# Residue-level determinants of predicted binding to a DUF7793 domain from Flavobacteriaceae

## The site and the starting point

The target is a DUF7793 domain-containing protein from Flavobacteriaceae. The site considered here poses a mixed chemical problem. Its centre is largely apolar, with Leu90, Leu93, Phe97 and Ile100 along one helix and Leu70 and Ala71 on another, while Val56 and Leu83 add further greasy surface. Around these lie charges of both signs: Arg67, Lys92, Lys102 and Lys104 are positive, and Asp61, Glu68 and Asp72 are negative. A binder must cover the apolar surface without stranding its own charges or leaving the target's polar groups unanswered.

Target sequence: MLTNYENDFASYELKDSLLYIIYKEGRYIDYDAATIIVEDRLRFQSYKSYAILCDVSLVQDISADAREYLADYGSSMVKAVALYSSAHTLRKLSNYFVAINKPKIPTNTFDNLTEAEIFLKKYI

The starting binder is a small protein of three helices. In its modelled complex, helix 1 runs across the centre of the site, with Met24, Ala25, Phe28 and Met29 among its contacts. A loop follows, pairing with the target largely through backbone hydrogen bonds. Helix 2 places Asp52, Phe53 and Glu56 near Thr89, Lys92 and His88, and helix 3 offers Arg84 and Arg85 to Glu68 and Asp72.

Starting binder sequence: MSRRYLDEEDLERLFEEIESALRMAAVFMLAAGGQPSDPDEVRRAMDELVEDFKEEYGLSEEGAERLRRRVKRIFEEIYEFWRRRAR

Here is the predicted structure of the unmutated complex.
Amino acid sequence: MLTNYENDFASYELKDSLLYIIYKEGRYIDYDAATIIVEDRLRFQSYKSYAILCDVSLVQDISADAREYLADYGSSMVKAVALYSSAHTLRKLSNYFVAINKPKIPTNTFDNLTEAEIFLKKYI
Amino acid sequence: MSRRYLDEEDLERLFEEIESALRMAAVFMLAAGGQPSDPDEVRRAMDELVEDFKEEYGLSEEGAERLRRRVKRIFEEIYEFWRRRAR
């Protein structure tokens, strides 16, 4: 079983029963990138669901068709999501959306890795 | 201290960052099974975040109104996006 994998857009690591996904530096995520990111995640997970830490610090934008793809397929096999970002603006806005949209998958945003891991460990 | 407000280039860059972050946050919440909020709750959240950014970045009344118009346009885009997903 692989515990690490990397493609052109993201790295994936299984550690302590958590799945860590780090999005690489780049322009914006287009449709092709979004499909590769999700399909490679599902293969890496080998059809097992995980609580996931997504480091989205380096994502700048997502194209309209990529957003549609991610909305439909982006959370398959996910028990909970911690959105980790050093980007102040994205964290602030994500907090607004969590408060008003109440996602069905347990979701929260963090700028501290330890707090993100504490949250996720509730869903292992 | 020669400037009270962000210059036009920096202001536009900030607005573009906010717009991109809005789209990303919305898609993350929709992907996580978030539901469209009622219009009044969305309006209040939009007003709050515009005021929050106005205070944080020291925007003029004109700058804050420009931000409000851009944020409103993005929220309308997000709602159209969510509406297509509703059954």

The structures and the outcomes below are all computed; no binding was measured. Mutations were tried in successive rounds, each on the best design so far.

## Round 1: Met24 to Val

The Met24 to Val variant is predicted to bind the target about as well as the best design so far, which therefore stayed as it was. Met24, on helix 1, contacted the target's Val59, Gln60, Ile62 and Leu90. The shorter valine kept Val59, Ile62 and Leu90 and exchanged Gln60 for Asp61, while the binder's Arg23 gained a salt bridge with Asp61. Both side chains are apolar, which probably explains why most of this contact survived.

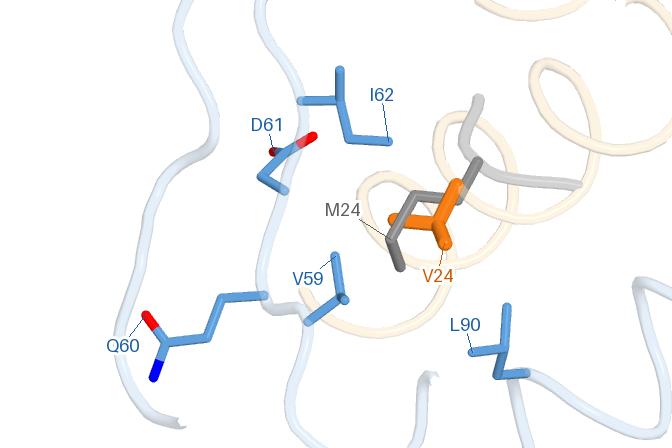
Met24 to Val on the binder, with the old side chain in gray, the new one in orange and target residues Val59, Gln60, Asp61, Ile62 and Leu90 in blue. These views use one predicted model apiece and draw its polar contacts as dashes; a bond that most other predictions lack is treated as absent in the text.

## Round 2: Ile78 to Lys

Ile78 to Lys vs. the best design so far: predicted weaker. The mutation was not kept. Ile78 sits on helix 3, where it made only slight contact with the target's Phe97. The lysine could not be placed with confidence, so its new surroundings are uncertain. A plausible reason for the loss is that a charged side chain suits the neighbourhood of an apolar aromatic ring less well than isoleucine does.

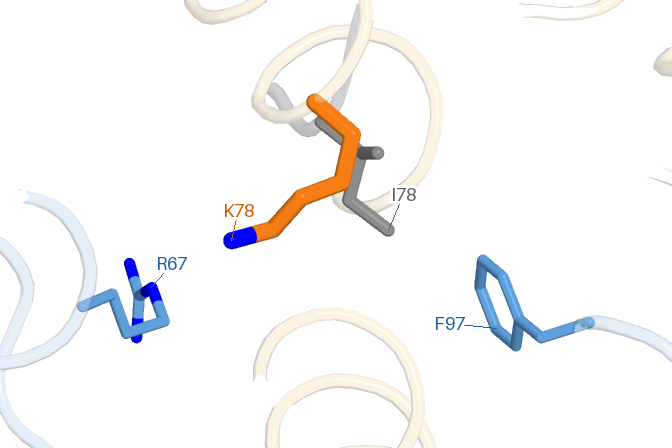
Ile78 to Lys on the binder, shown with target residues Arg67 and Phe97.

## Round 3: Val27 to Ala

After Val27 to Ala, the binder is expected to hold on to the target more tightly than the best design so far does, and the mutation was carried forward. Val27, in the middle of helix 1, had packed against the target's Arg67 and Leu70. The alanine met Ile62 and Arg67 instead, and the binder's Ala31 took up contact with Leu70. Arg23, previously close to the like-charged Arg67, now formed a salt bridge with Asp61. The smaller side chain may have allowed this better pairing of charges, although Met29 lost its contact with Thr107.

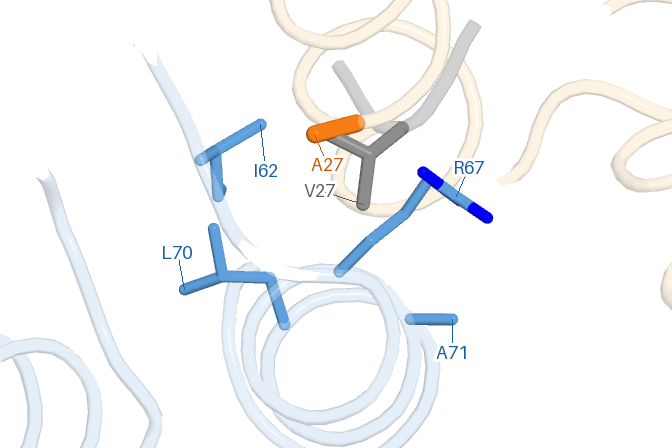
Val27 to Ala on the binder, shown with target residues Ile62, Arg67, Leu70 and Ala71.

## Round 4: Asp52 to Asn

Adding Asp52 to Asn to the binder should, by prediction, make binding no different. The best design so far was retained. Asp52, on helix 2, formed a salt bridge with the target's Lys92 and a hydrogen bond to Tyr96. Asparagine has no charge, so the salt bridge went, as did the bond to Tyr96, but it still packed against Lys92 and hydrogen-bonded to it. That remaining polar link may have been enough to offset the losses.

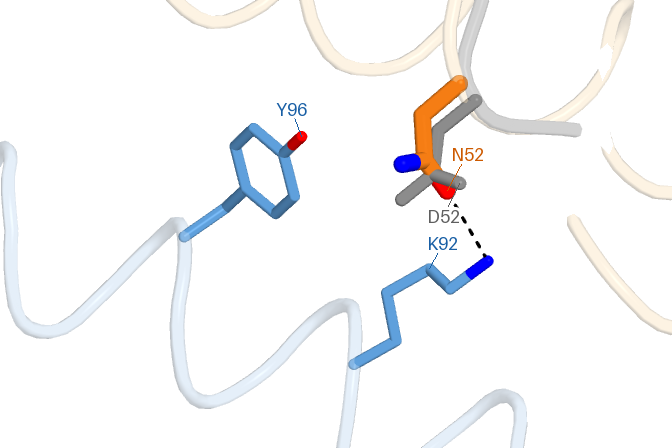
Asp52 to Asn on the binder, shown with target residues Lys92 and Tyr96.

## Round 5: Phe28 to Val with Arg85 to His

The variant with Phe28 to Val and Arg85 to His is predicted to bind the target less avidly than the best design so far, and neither mutation was kept. Phe28, on helix 1, packed against the target's Val56 and Leu83; the smaller valine reached only Leu83. On helix 3, Arg85 had a salt bridge with Asp72 and a hydrogen bond to the backbone of Ala71, whereas the histidine made only faint contact with Asp72. Arg23 also moved back towards Arg67, and Met24 lost Gln60 and Leu90. Both sites lost contact, and this round cannot divide the blame between them.

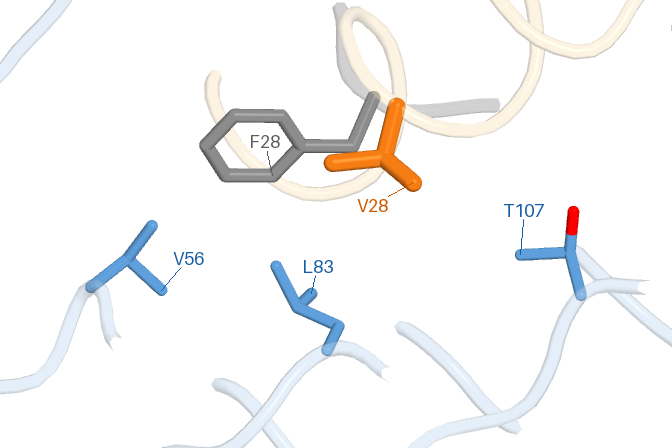
Phe28 to Val on the binder, shown with target residues Val56, Leu83 and Thr107.

## Round 6: Ala25 to Gly

Ala25 to Gly vs. the best design so far: predicted weaker, so the alanine stayed. This helix 1 residue packed against the target's Leu93, Ser94 and Phe97. Glycine, which has no side chain beyond hydrogen, was left with marginal contact to Leu83 and Phe97. Nearby, Met24 lost Gln60 and Leu90, while Ser20 gained a hydrogen bond to the backbone of Gln60. The likeliest reason for the decline is the loss of a small apolar group from an apolar part of the site.

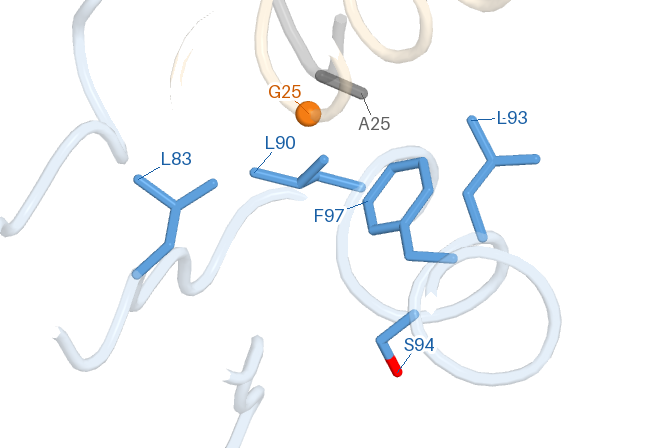
Ala25 to Gly on the binder, shown with target residues Leu83, Leu90, Leu93, Ser94 and Phe97.

## Round 7: Ala21 to Ser

After Ala21 to Ser, the binder is predicted to hold on to the target more tightly than the best design so far does. The serine was carried forward. Position 21, on helix 1, packed against the target's Thr89 and Leu90 both before and after the change. Elsewhere, the binder's Met29 and Ala32 gained contact with Thr107, but Ser20 lost its hydrogen bond to Asp61. The serine made no new polar contact with the target, so the contacts do not clearly explain the gain.

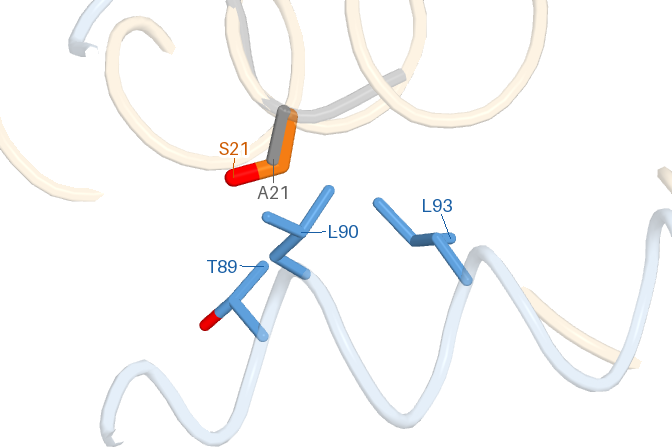
Ala21 to Ser on the binder, shown with target residues Thr89, Leu90 and Leu93.

## Round 8: Asp52 to Met

Adding Asp52 to Met to the binder should make binding weaker, according to the prediction, and the aspartate was kept. The methionine still packed against the target's Lys92, but both the salt bridge there and the hydrogen bond to Tyr96 disappeared. Phe53 also lost contact with Lys92, and Trp82 with Phe97. Unlike the asparagine tried earlier, methionine cannot offer Lys92 a conventional hydrogen bond, which probably accounts for some of the difference.

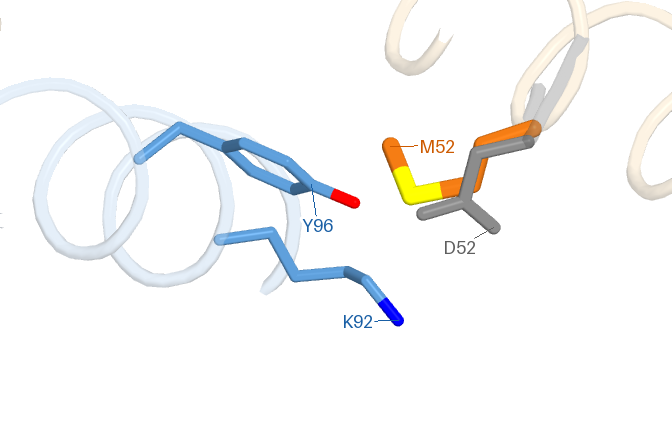
Asp52 to Met on the binder, shown with target residues Lys92 and Tyr96.

## Round 9: Phe28 to Tyr with Phe53 to Asn

The variant with Phe28 to Tyr and Phe53 to Asn is predicted to bind the target far less avidly than the best design so far, and both mutations were dropped. On helix 1, the tyrosine kept the phenylalanine's contacts with the target's Val56 and Leu83. On helix 2, Phe53 had packed against Thr89, Lys92 and Leu93, and the asparagine held none of them steadily. Glu17 also lost its hydrogen bond to Thr89. The visible damage lies mostly around position 53, where a small polar side chain replaced a large apolar one, but the paired test does not prove which mutation was responsible.

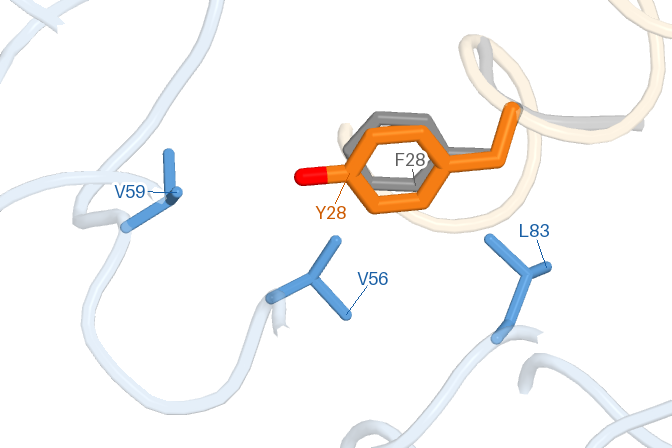
Phe28 to Tyr on the binder, shown with target residues Val56, Val59 and Leu83.

## Round 10: Glu17 to Ser

Glu17 to Ser vs. the best design so far: predicted weaker. The glutamate remained. Near the start of helix 1's contact surface, Glu17 hydrogen-bonded to the target's Thr89 and packed against it. The serine made only slight contact there, and Met24 lost Leu90 while Ala32 lost Thr107. Serine is polar too, but it is shorter, and probably could not replace the glutamate's reach.

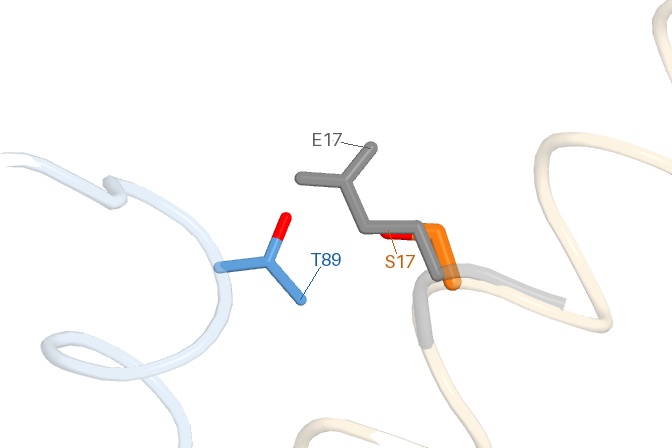
Glu17 to Ser on the binder, shown with target residue Thr89.

## Round 11: Phe53 to Leu

After Phe53 to Leu, the binder is expected to hold on to the target more loosely than the best design so far does, so the mutation was not adopted. The phenylalanine had packed against the target's Thr89, Lys92 and Leu93; the leucine only grazed Lys92 and Leu93. Tyr57 gained a hydrogen bond to Thr89, apparently without making up the difference. Leucine is apolar but smaller and not aromatic, so it probably covered this patch less fully.

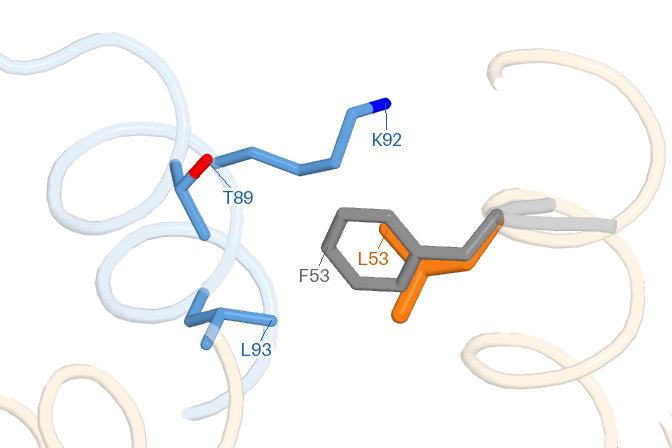
Phe53 to Leu on the binder, shown with target residues Thr89, Lys92 and Leu93.

## Round 12: Phe81 to Tyr with Trp82 to Leu

Adding Phe81 to Tyr and Trp82 to Leu to the binder should make binding no different, by prediction. Neither was carried forward. Both residues lie on helix 3. Phe81 packed against the target's Glu68 and Ala71; the tyrosine kept Glu68, added a hydrogen bond to its backbone and another to Asp72, and gave up Ala71. Trp82 had met Phe97 and Asn101, but the leucine made no lasting contact. New polar contacts at one position may have balanced lost packing at the other, though the two effects were not separated.

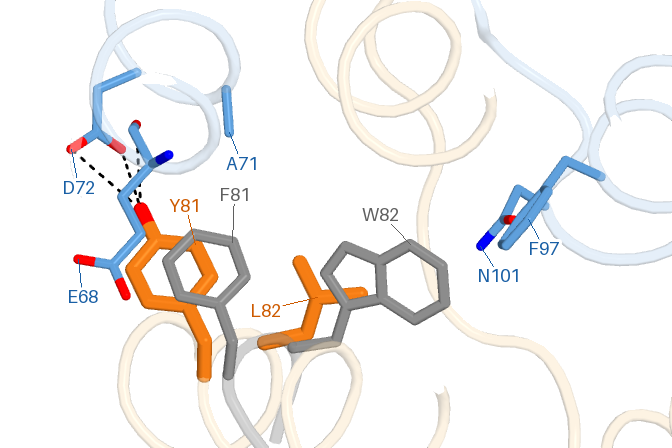
Phe81 to Tyr and Trp82 to Leu on the binder, shown with target residues Glu68, Ala71, Asp72, Phe97 and Asn101.

## Round 13: Phe53 to Trp

The Phe53 to Trp variant is predicted to bind the target less avidly than the best design so far, which was left unchanged. Tryptophan is aromatic and larger than phenylalanine, yet it kept only Leu93 and lost the target's Thr89 and Lys92. Glu17 lost its contacts with Thr89 as well, and Arg23 again came near Arg67. The added bulk was probably poorly accommodated here, so aromaticity alone did not preserve the interface.

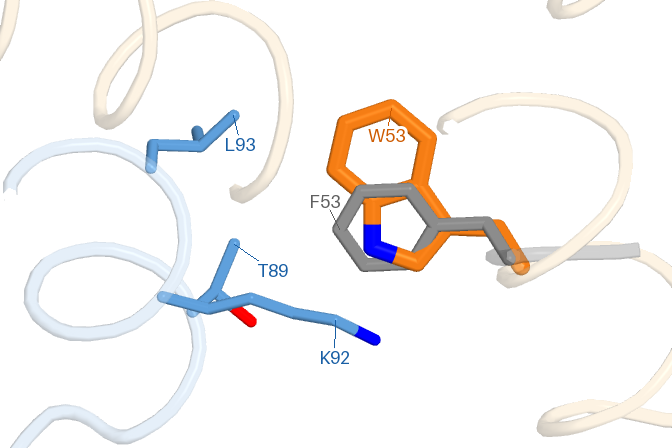
Phe53 to Trp on the binder, shown with target residues Thr89, Lys92 and Leu93.

## Round 14: Pro36 to Ala

Pro36 to Ala vs. the best design so far: predicted equivalent. The proline stayed. It lies in the loop between helices 1 and 2, where it touched the target's Ile100 and Asn101 only lightly. The alanine retained a slight contact with Asn101, and the backbone of neighbouring Gln35 gained a hydrogen bond to Asn101. With so little side-chain contact to lose, a small effect is unsurprising.

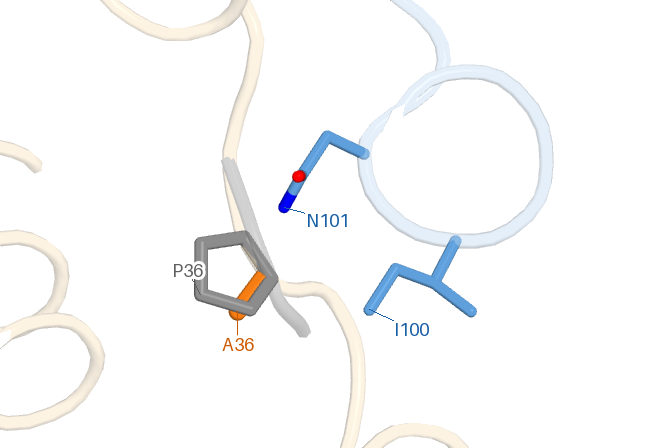
Pro36 to Ala on the binder, shown with target residues Ile100 and Asn101.

## Round 15: Gly33 to Trp with Glu41 to Trp

After Gly33 to Trp and Glu41 to Trp, the binder is predicted to hold on to the target more loosely than the best design so far does, and both were rejected. In the loop, Gly33 had made slight contact with the target's Pro103 and Lys104; its tryptophan packed against Phe97, Asn101 and Pro103. At the start of helix 2, the second tryptophan met Phe97, Ile100 and Asn101 but replaced a glutamate that had a salt bridge with Lys102. Gln35 lost its backbone pairing with Asn101, and Leu22 lost Leu93. The extra aromatic contact may have cost too much polar pairing, though the two mutations were not tested apart.

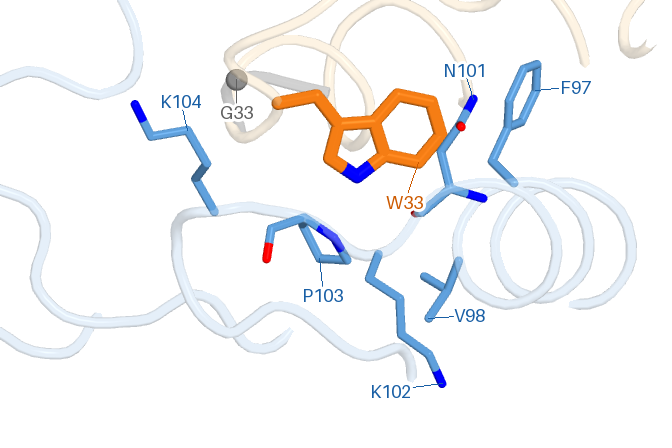
Gly33 to Trp on the binder, shown with target residues Phe97, Val98, Asn101, Lys102, Pro103 and Lys104.

## Round 16: Glu17 to Phe

Adding Glu17 to Phe to the binder should make binding weaker, the prediction suggests, and the glutamate was again retained. Phenylalanine still packed against the target's Thr89 but lost the hydrogen bond. Ser21 also lost Thr89, and Met24 lost Gln60 and Leu90. An apolar side chain cannot restore the glutamate's polar link, which is a likely part of the explanation.

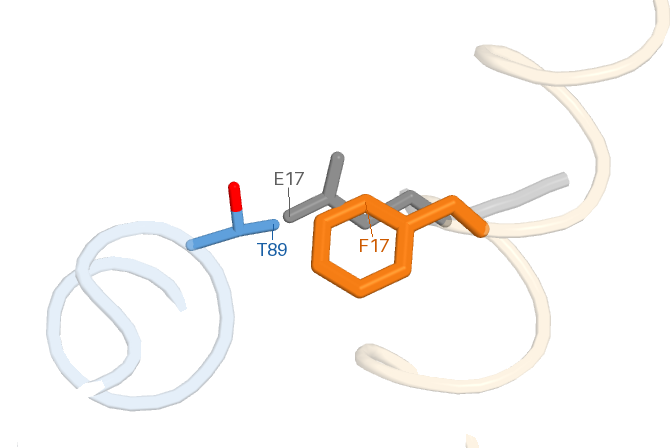
Glu17 to Phe on the binder, shown with target residue Thr89.

## Round 17: Glu17 to Phe with Gly34 to Met

The variant with Glu17 to Phe and Gly34 to Met is predicted to bind the target far less avidly than the best design so far. Neither mutation was kept. At position 17, packing against the target's Thr89 survived without the hydrogen bond, as before. In the loop, Gly34 had lightly touched Asn101, Lys102, Pro103 and Lys104, whereas the methionine packed against Phe97 and Asn101. Because Glu17 to Phe alone gave a smaller predicted loss, Gly34 to Met probably added to the harm in this combination. Its added contacts do not explain why.

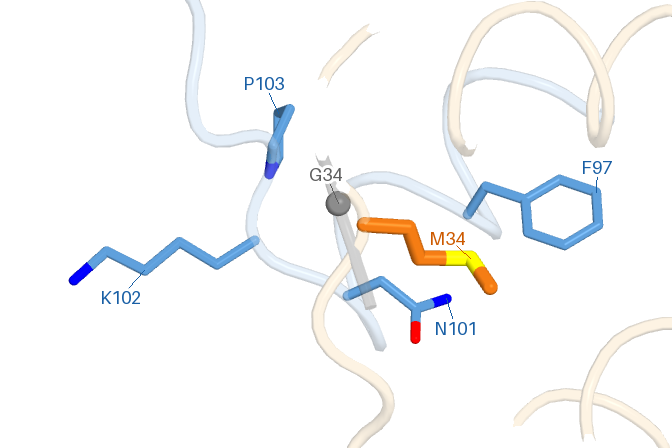
Gly34 to Met on the binder, shown with target residues Phe97, Asn101, Lys102 and Pro103.

## Round 18: Phe53 to Arg

Phe53 to Arg vs. the best design so far: predicted weaker, and the phenylalanine was kept. The arginine gave up packing against the target's Thr89, Lys92 and Leu93 and came close to Lys92. Glu17 lost its contacts with Thr89, and Met24 lost Gln60. Two positive charges near each other repel, which probably compounded the loss of apolar packing.

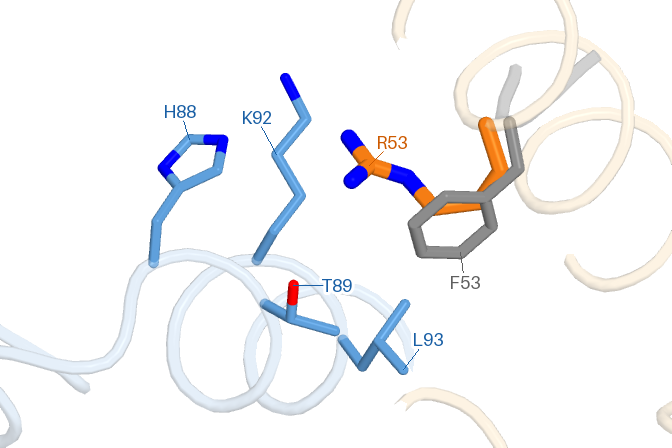
Phe53 to Arg on the binder, shown with target residues His88, Thr89, Lys92 and Leu93.

## Round 19: Met29 to Val with Ser37 to Pro

After Met29 to Val and Ser37 to Pro, the binder is expected to hold on to the target more tightly than the best design so far does, and both were carried forward. On helix 1, Met29 had packed against the target's Phe97, Val98 and Thr107; the valine kept the first two and gained Ser94 and Pro103 in place of Thr107. In the loop, Ser37 had no stable contact, while the proline lightly touched Ile100 and Asn101. Phe28 gained Tyr23, and the backbones of Gly33 and Gln35 gained hydrogen bonds to Lys104 and Asn101 respectively, although Ala32 lost its backbone pairing with Lys104. The compact valine may suit its apolar surroundings, but the gain belongs to the pair.

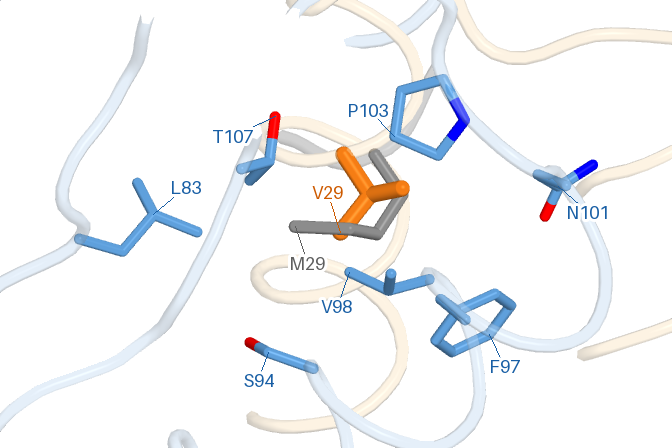
Met29 to Val on the binder, shown with target residues Leu83, Ser94, Phe97, Val98, Asn101, Pro103 and Thr107.

## The final design

The last variant was the overall best, and was predicted to bind far better than the starting design. It carries Ala21 to Ser, Val27 to Ala, Met29 to Val and Ser37 to Pro, and its interface was modelled with confidence.

Final binder sequence: MSRRYLDEEDLERLFEEIESSLRMAAAFVLAAGGQPPDPDEVRRAMDELVEDFKEEYGLSEEGAERLRRRVKRIFEEIYEFWRRRAR

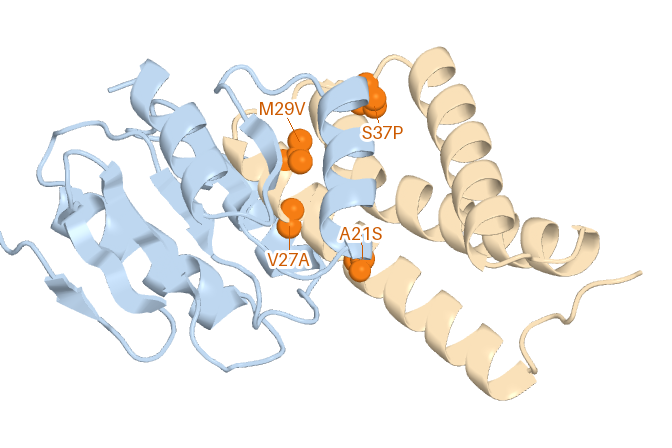
The whole final complex, with the target in pale blue, the binder in pale orange and the side chains that differ from the starting design as orange spheres.

## What this target wants from a binder

The predictions favor a compact, mostly apolar helix 1 over the centre of the site. Alanine was favored over valine at position 27 and over glycine at position 25. Position 24 tolerated either methionine or valine. Serine was favored at position 21 for reasons the contacts leave open, and valine at position 29 was favored only together with proline at position 37.

Position 53 is the clearest requirement on helix 2. Phenylalanine, facing the target's Thr89, Lys92 and Leu93, was predicted to outperform leucine, tryptophan and arginine, each tested alone. Asparagine also fared badly, but alongside a change at position 28. The predictions therefore favor an aromatic side chain of phenylalanine's size and advise against added charge or bulk.

Around this patch, polar partners matter. Glutamate at position 17, bonded to Thr89, was favored over serine and phenylalanine. Near Lys92, position 52 accepted aspartate or asparagine but not methionine, so hydrogen bonding there appears more important than full charge.

On helix 3, isoleucine was favored over lysine at position 78 beside Phe97. Arginines at positions 84 and 85 pair with Glu68 and Asp72 in the final model, but their individual value remains unproven. The loop appears best kept slim, with its backbone free to pair with Asn101, Lys104 and their neighbours: bulky side chains at positions 33 and 34 appeared only in combinations predicted to weaken binding. More contact was not, by itself, a reliable sign of a better predicted binder.